Mutating a nanobody against a Bacilli RNA pyrophosphohydrolase

Target, an RNA pyrophosphohydrolase from Bacilli (possibly one domain of it): MKEYRQNVAAIILNKENKIWLAKRADGMNWGFPQGGIEAGENPESAIIRELSEEIGTKNFEIIGQYPGTLKYDFPKDMKFPTWTYAGQEQHYFLVRLDEQAKIDLESHPEEIEFSSYQFLSLTEILKIDFGFKS

Starting nanobody: EVQLVESGGGVVQPGGSLRLSCAASGSFSGLIMMYWYRQAAGIERELIATIMDDGRIDYVDSVKGRFTISRDNSENTMYLQMNSLRAEDTGLYYCAALYQYIFGMEEYWGQGTLVTVSS

Here is the predicted structure of the unmutated complex.
């Protein structure tokens, strides 16, 4: 029986419906805010916590949730006899920032996830080279 | 692209200790887990220890109690402390890291460091 480590992620829109996109703190890869679901949390409470930690604000509204999940399997030779996780399962949320939200990527300086961000239209995002071979 | 470099391998007598290091070229932002494999001649590589981004640690039974994995985020480095070494621990030790990014996961591997437990 496959178990997946539970994870949440957000697509963040500003008031103009542009999409928040950030460089990770390693400076090499693009990302959305994301993180694991902790004990006692449901997916909604987890994404509220992760956004506060990663972008430094709670001034937003969850406006939707994708009804499925995205599953990513760990490499196939990643098998302990006692280990049950097959990979990560992500629950995606659509979030709109309040007009007055202040993003602070360094609000939790011991756990900085992103080095920079921008708001992009979908057309602009499609032009970005994400570093995959396609 | 994250690059991983192992160090700390060498020749040691049975019962001895070694500490392996795995230095990453960048921060652990986006890291899901890091792990150690080992490979002896003529044998499939074996996953021996993992450490997850939330601090969860797992070991294979043959090293449990003897090996300790740890990570120092400020130095972008993972460690494997190996105590009570046995001849069966001889092999090439690789570190690996699994990162989450927007369209999936990426796995990075080091080149390996050789551990020889003298007979």
């Amino acid at each position: 029986m496959k178990e997946y480590r539970q994870n949440v992620a957000a697509i963040i829109l500003n008031k103009e419906n542009k999409i928040w996109l950030a460089k990770r703190a390693d400076g090499m890869n693009w990302g959305f805010p994301q993180g694991g679901i902790e004990a006692g949390e449901n997916p909604e409470s987890a994404i509220i916590r992760e956004l506060s930690e990663e972008i430094g604000t709670k001034n937003f509204e969850i406006i939707g949730q994708y009804p499925g999940t995205l599953k990513y399997d760990f490499p196939k030779d990643m098998k302990f006899p006692t280990w049950t996780y097959a990979g990560q399962e992500q629950h995606y949320f659509l979030v709109r920032l309040d007009e007055q939200a202040k993003i602070d990527l360094e609000s939790h300086p011991e756990e900085i996830e992103f080095s920079s961000y921008q708001f992009l239209s979908l057309t602009e995002i499609l032009k970005i080279d994400f570093g995959f071979k396609s | 692209e994250v690059q991983l470099v192992e160090s700390g391998g060498g020749v040691v007598q049975p019962g001895g200790s070694l500490r392996l290091s795995c230095a990453a070229s960048g921060s652990f932002s986006g890291l899901i887990m890091m792990y150690w494999y080992r490979q002896a001649a003529g044998i499939e590589r074996e996953l021996i220890a993992t450490i997850m981004d939330d601090g969860r640690i797992d070991y294979v039974d043959s090293v449990k109690g003897r090996f300790t994995i740890s990570r120092d985020n400020s130095e972008n480095t993972m460690y494997l402390q190996m105590n009570s070494l046995r001849a069966e621990d001889t092999g090439l030790y690789y570190c690996a890291a699994l990162y989450q990014y927007i369209f999936g996961m990426e796995e990075y591997w080091g080149q390996g460091t050789l551990v020889t437990v003298s007979s």

Residues were numbered sequentially along each chain, not by an antibody scheme. All structures were predicted, and each effect came from comparing computed interface scores rather than from measurement.

At the starting site, the nanobody's CDR3 reached target Arg24, Asn29, Phe32, Tyr72 and Phe130. CDR1 ran from target Glu113 to Phe74 and Trp83, while CDR2 and nearby framework residues met target Arg5 and the loop carrying Asp77, Met78 and Phe80. Every mutation was made in the binder, on the best sequence so far, called the working design.

M33Y + D53E changed a methionine lying against target Phe74, Met78 and Trp83, and an aspartate paired with target Arg5. The mutant was inferior by the score. Glu53 kept the salt bridge, but Tyr33 touched only target Phe74, and neighbouring binder Ile32 lost its packing. The rigid ring may have crowded this patch, although the two mutations were not separated.

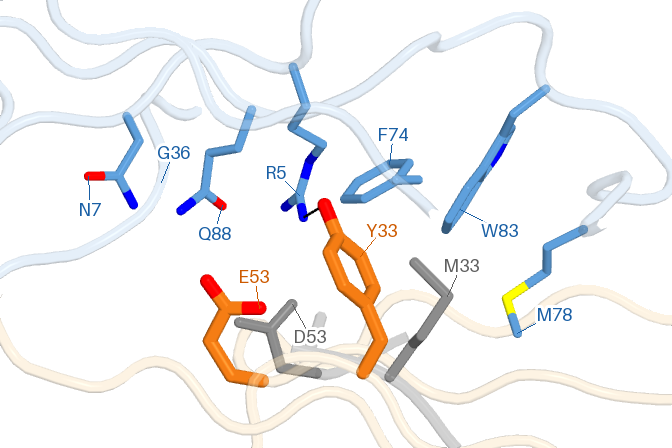
M33Y + D53E near target Arg5, Phe74, Met78 and Trp83, with old side chains gray, new ones orange and target residues blue. Each close-up shows one of several predicted models, with close polar atoms joined by dashes; only those that persist from model to model count as bonds in the text.

I32L + F103A altered an isoleucine resting on target Phe74 and Gln88, and a ring touching target Phe130 and Phe132. The pair was predicted to impair binding. Leu32 retained only target Gln88, and Ala103 only target Phe132. Reduced nonpolar contact at either position could have been responsible, as could binder Arg56 approaching the like charge of target Arg5.

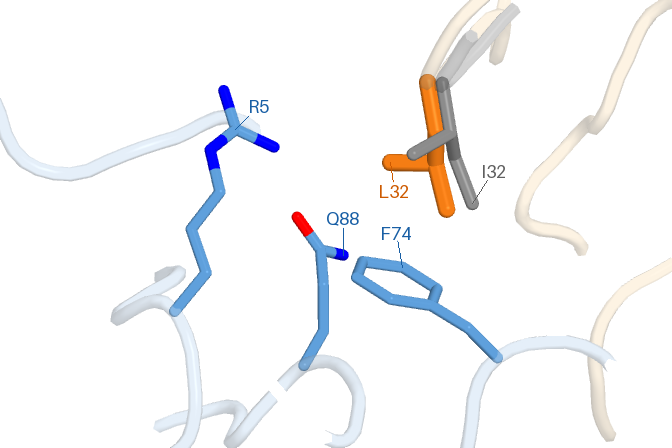
I32L beside target Arg5, Phe74 and Gln88.

S29R + Y101E replaced a serine that touched target Ala25 and hydrogen-bonded to Glu113, and a tyrosine lying on target Asn29. The result was predicted to be neutral, so the starting sequence stayed. Arg29 formed salt bridges with target Glu50, Glu54 and Glu113, and Glu101 formed one with target Arg24. Lost hydrogen bonds to target Glu113 and the cost of stripping water from charged groups may have offset these pairings.

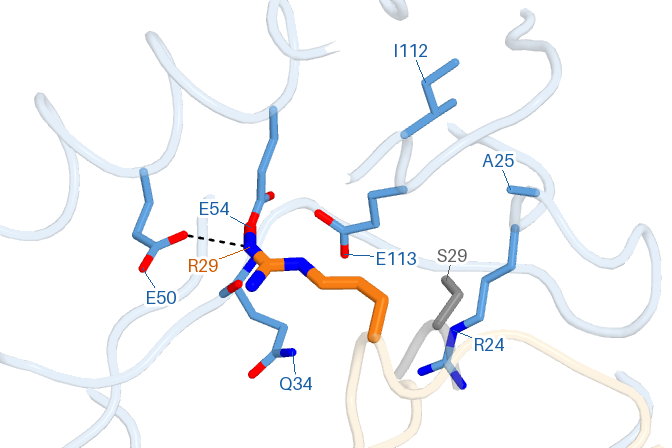
S29R among target Glu50, Glu54 and Glu113.

Y101E + G104S again changed the tyrosine on target Asn29, this time with a glycine that grazed target Tyr72. The mutant was far superior by the score and became the working design. Glu101 made a salt bridge with target Arg24 and leaned on Phe132, whereas Ser104 had only glancing contacts. The charge pair was the most visible explanation, but serine could also have helped by restricting a flexible loop.

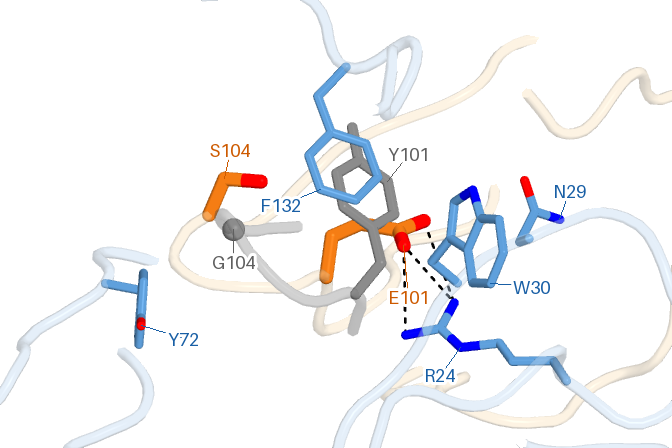
Y101E + G104S with target Arg24, Asn29, Tyr72 and Phe132.

I32Y + Y99W enlarged the isoleucine on target Phe74 and Gln88, and a tyrosine just within reach of target Arg24. This was predicted to be strongly deleterious. Tyr32 kept both partners and added target Arg5, while Trp99 found no lasting contact. Binder Ser29 lost a hydrogen bond to target Glu113, and binder Met105 left target Phe74, suggesting that one or both larger rings disturbed the surrounding fit.

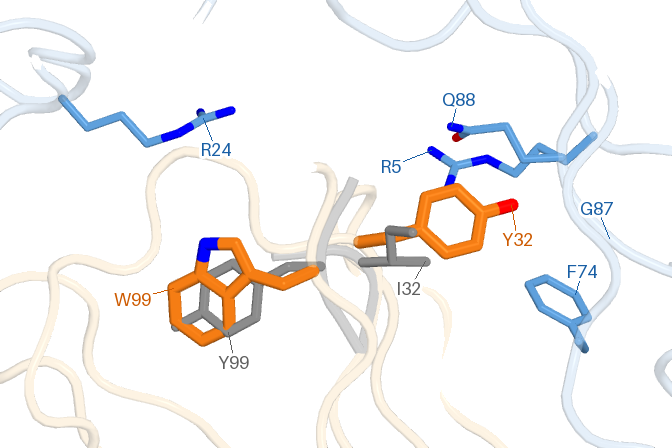
I32Y + Y99W near target Arg5, Arg24, Phe74 and Gln88.

Y35R + I102T changed a tyrosine against target Met78 and an isoleucine nestled among target Trp30, Gly31, Phe32, Phe130 and Phe132. By the score, the mutant was inferior. Arg35 paired with target Asp77 in place of the methionine contact. Thr102 hydrogen-bonded to the backbone of target Phe32 but no longer reached Trp30 or Phe132. The new polar interactions apparently did not repay the lost packing.

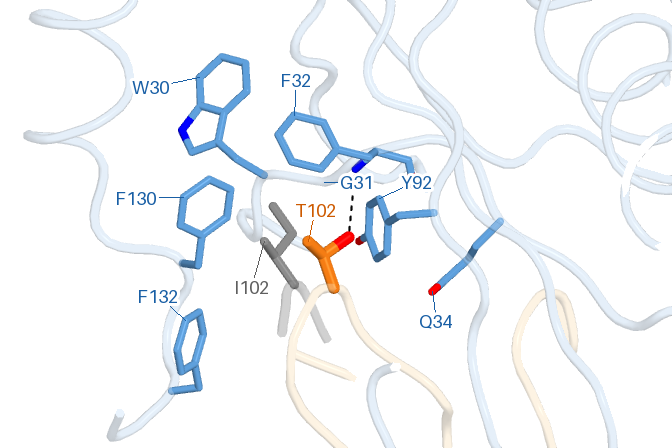
I102T among target Trp30, Gly31, Phe32, Phe130 and Phe132.

M105Q put an amide in place of a methionine touching target Tyr72, Phe74 and Gln88. It was predicted to be neutral and was not kept. Gln105 stayed on target Tyr72 and hydrogen-bonded to the backbone of target Asp73, which may have balanced the contacts it gave up.

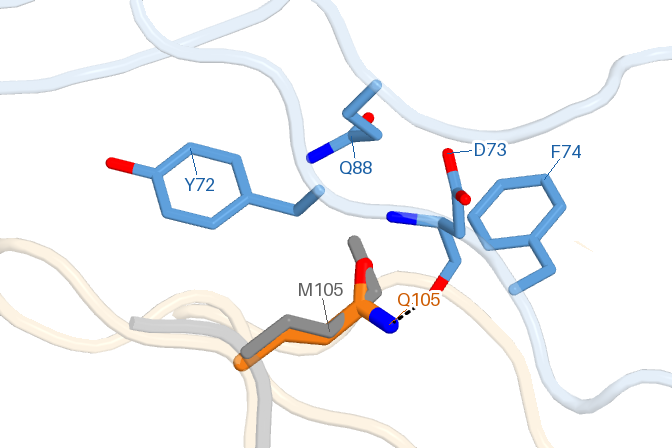
M105Q beside target Tyr72, Asp73, Phe74 and Gln88.

D58T + I102N replaced an aspartate that touched target Phe80 and hydrogen-bonded to Thr82, along with the isoleucine in the aromatic pocket around target Phe32. The combination was predicted to impair binding. Thr58 kept only the Phe80 contact. Asn102 bonded to the backbone of target Trp30 and Phe32 but lost the packing against the aromatic residues. As with threonine, a polar group seemed a poor substitute here, though the missing bond at position 58 may have mattered too.

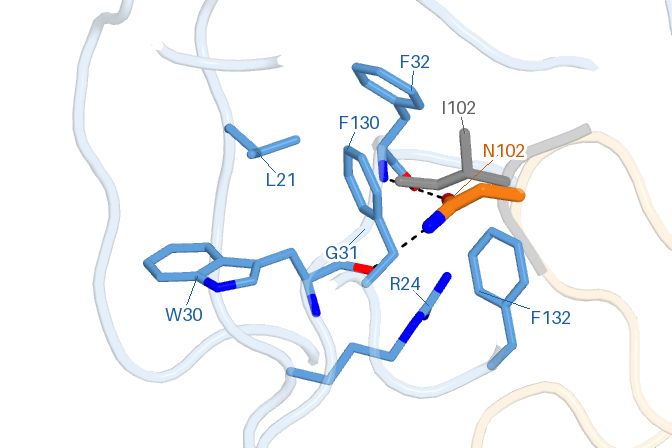
I102N with target Trp30, Gly31, Phe32 and Phe130.

R56S + F103V shortened an arginine that lay on target Trp83 and bonded to the backbone of Thr82, and a phenylalanine that in the working design sat against target Leu70 and Tyr92. The mutant was far inferior by the score. Ser56 had no stable partner, and Val103 merely brushed target Tyr72. Both side chains were probably too short to reach their former sites, and their shares of the loss were unresolved.

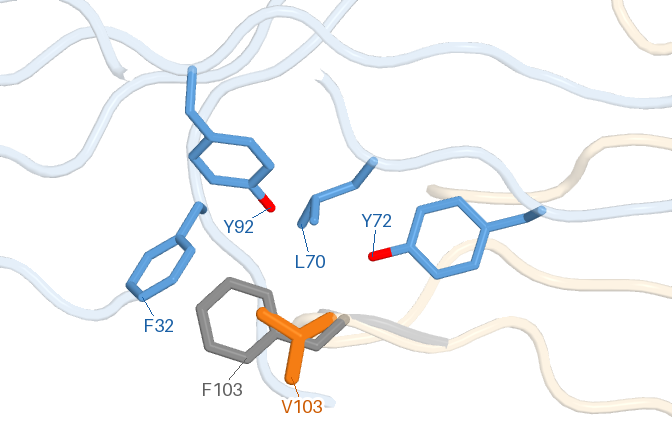
F103V near target Phe32, Leu70, Tyr72 and Tyr92.

I102Q + S104L changed the isoleucine in the aromatic pocket and a serine in faint contact with target Tyr72 and Phe132. Together they were predicted to impair binding greatly. Gln102 hydrogen-bonded to target Arg24, Tyr92 and the Phe32 backbone, but lost Trp30, Phe130 and Phe132. Leu104 gained no real packing. This fitted a pocket that preferred hydrocarbon, with the leucine possibly adding a cost of its own.

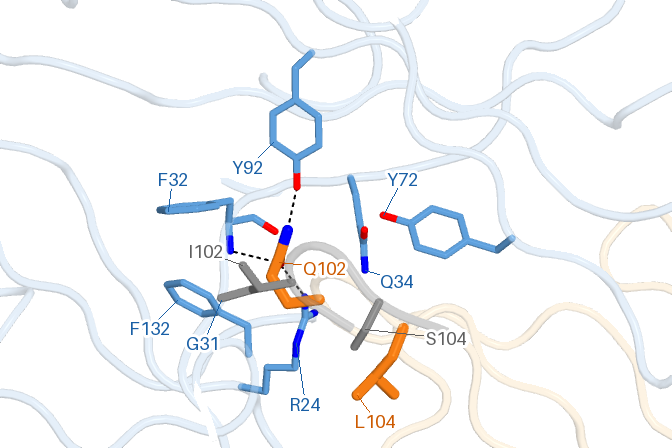
I102Q + S104L among target Arg24, Phe32, Tyr72 and Tyr92.

I32S removed the branched hydrocarbon lying on target Phe74 and Gln88. The mutation was predicted to be deleterious. Ser32 hydrogen-bonded to target Arg5 but touched neither former partner. Because it was made alone, this change gave more direct evidence that nonpolar packing at position 32 was worth more than a new hydrogen bond.

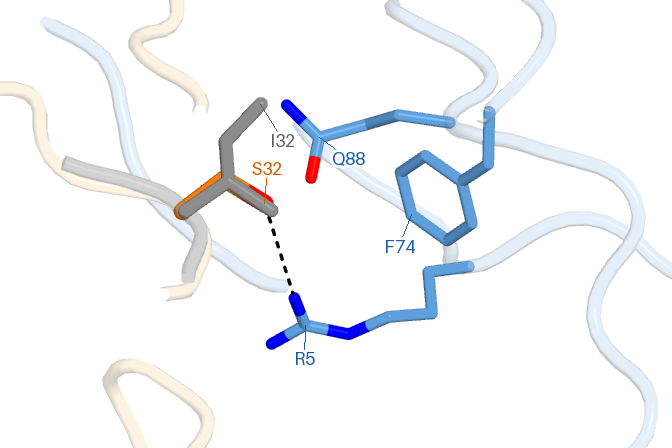
I32S beside target Arg5, Phe74 and Gln88.

D53G removed the carboxylate paired with target Arg5. The mutant was inferior by the score. Gly53 made no persistent contact, and binder Arg56 now lay close to target Arg5. The aspartate probably both supplied a salt bridge and eased repulsion between the two arginines.

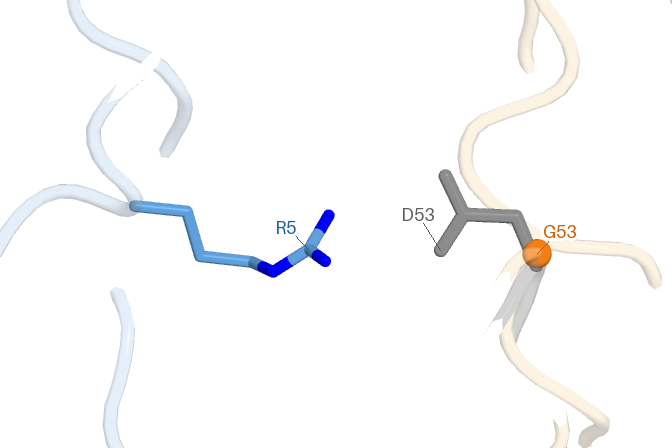
D53G opposite target Arg5.

E101Y + M105Q reverted the glutamate that engaged target Arg24 and Phe132, and replaced the methionine on target Tyr72, Phe74 and Gln88. This was predicted to impair binding. Tyr101 rested on target Arg24 and Asn29 without a salt bridge, and Gln105 touched only target Tyr72. Since M105Q alone had been neutral, losing Glu101 was the likelier cause, although the glutamine also lacked its earlier backbone bond.

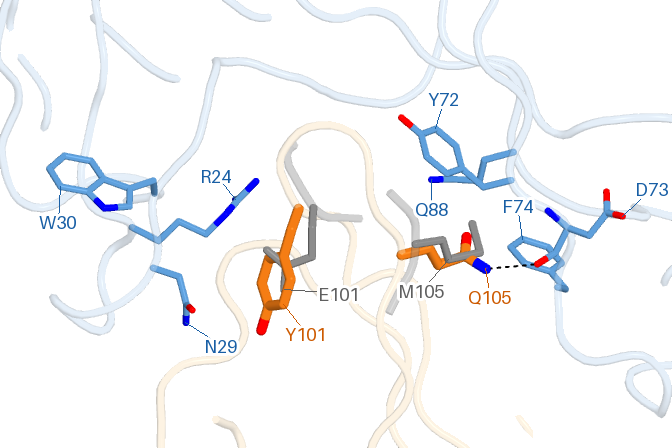
E101Y + M105Q with target Arg24, Asn29, Tyr72 and Phe74.

G26A + F103Y added a methyl to a glycine that skimmed target Asp26, and a hydroxyl to the ring on target Leu70 and Tyr92. The pair was predicted to be deleterious. Ala26 only grazed target Asn29, while Tyr103 lost both partners and scarcely reached target Tyr72. The hydroxyl may have been hard to accommodate in this largely nonpolar spot, though an effect of Ala26 was not excluded.

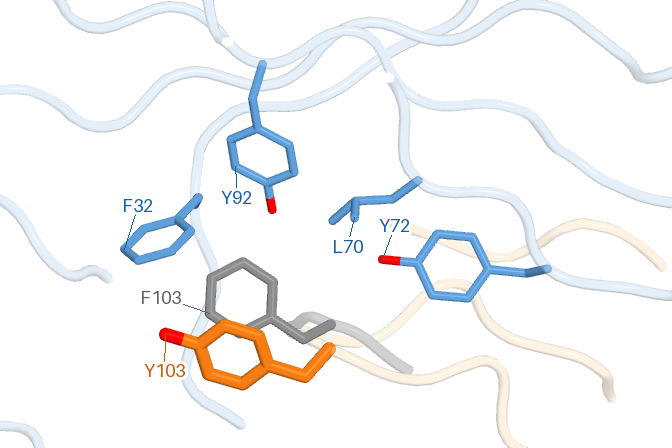
F103Y near target Leu70, Tyr72 and Tyr92.

M33G + S104P removed the side chain on target Phe74, Met78 and Trp83, and put proline in place of the serine bordering target Tyr72 and Phe132. The mutant was far inferior by the score. The nanobody shifted on the target, neither new residue made a firm contact, and binder Glu107 came near the like charge of target Asp77. Proline restricts the backbone and may have reshaped CDR3, but this mutant alone could not assign the cause.

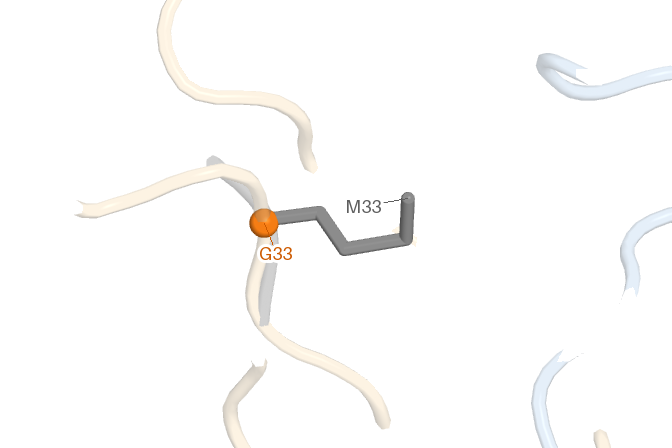
M33G with the old binder laid onto the new pose and no target residue near enough to draw.

M33G alone removed the same methionine from target Phe74, Met78 and Trp83. It was predicted to improve binding and was carried forward. Gly33 made no consistent contact, but binder Tyr35 and Tyr37 gained hydrogen bonds to the backbone of target Met78 and Asp77, respectively, and binder Leu47 traded target Met78 for Lys79. Less bulk plausibly let this target loop settle against the nanobody. The result also implicated Pro104, alone or in combination, in the preceding loss.

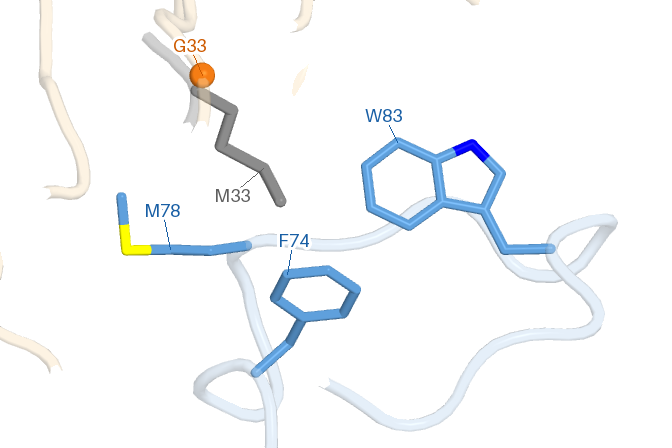
M33G beside target Phe74, Met78 and Trp83.

The best design overall carried M33G + Y101E + G104S. It was far superior to the start by the score, and its interface was predicted with confidence.

Final nanobody: EVQLVESGGGVVQPGGSLRLSCAASGSFSGLIGMYWYRQAAGIERELIATIMDDGRIDYVDSVKGRFTISRDNSENTMYLQMNSLRAEDTGLYYCAALYQEIFSMEEYWGQGTLVTVSS

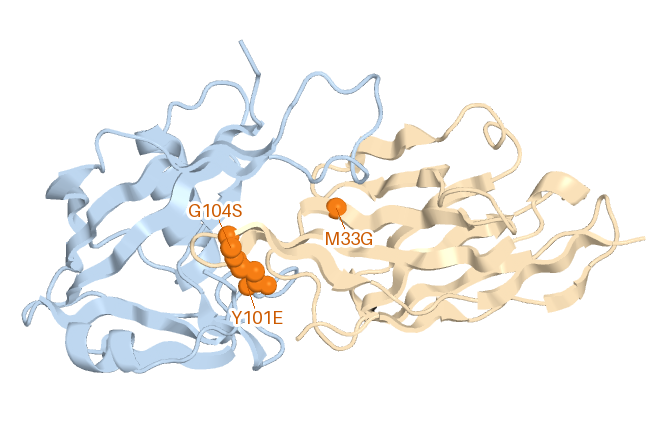
The final complex, with the target pale blue, the binder pale orange and the changes M33G, Y101E and G104S marked by orange spheres.

In CDR3, the predictions favored an acid followed by two hydrophobic residues: Glu101 opposite target Arg24, Ile102 in the pocket of target Trp30, Phe32 and Phe130, and Phe103 against target Leu70 and Tyr92. Binder Gln100 and Ser29 added hydrogen bonds to target Gln88 and Glu113, respectively. Serine suited position 104, though it was never tested alone, and position 105 tolerated methionine or glutamine. Elsewhere the predictions favored Ile32 on target Phe74, Asp53 opposite target Arg5, and glycine at 33, which seemed to leave room for binder Tyr35 and Tyr37 to bond to the target backbone.

The changes to avoid, judged mostly from paired mutations, were polar residues at binder position 102, smaller or hydroxylated ones at 103, proline at 104, tyrosine at 32 or 33, serine at 32, and loss of the acid at 53. New hydrogen bonds and salt bridges seldom made up for lost hydrophobic packing in these models.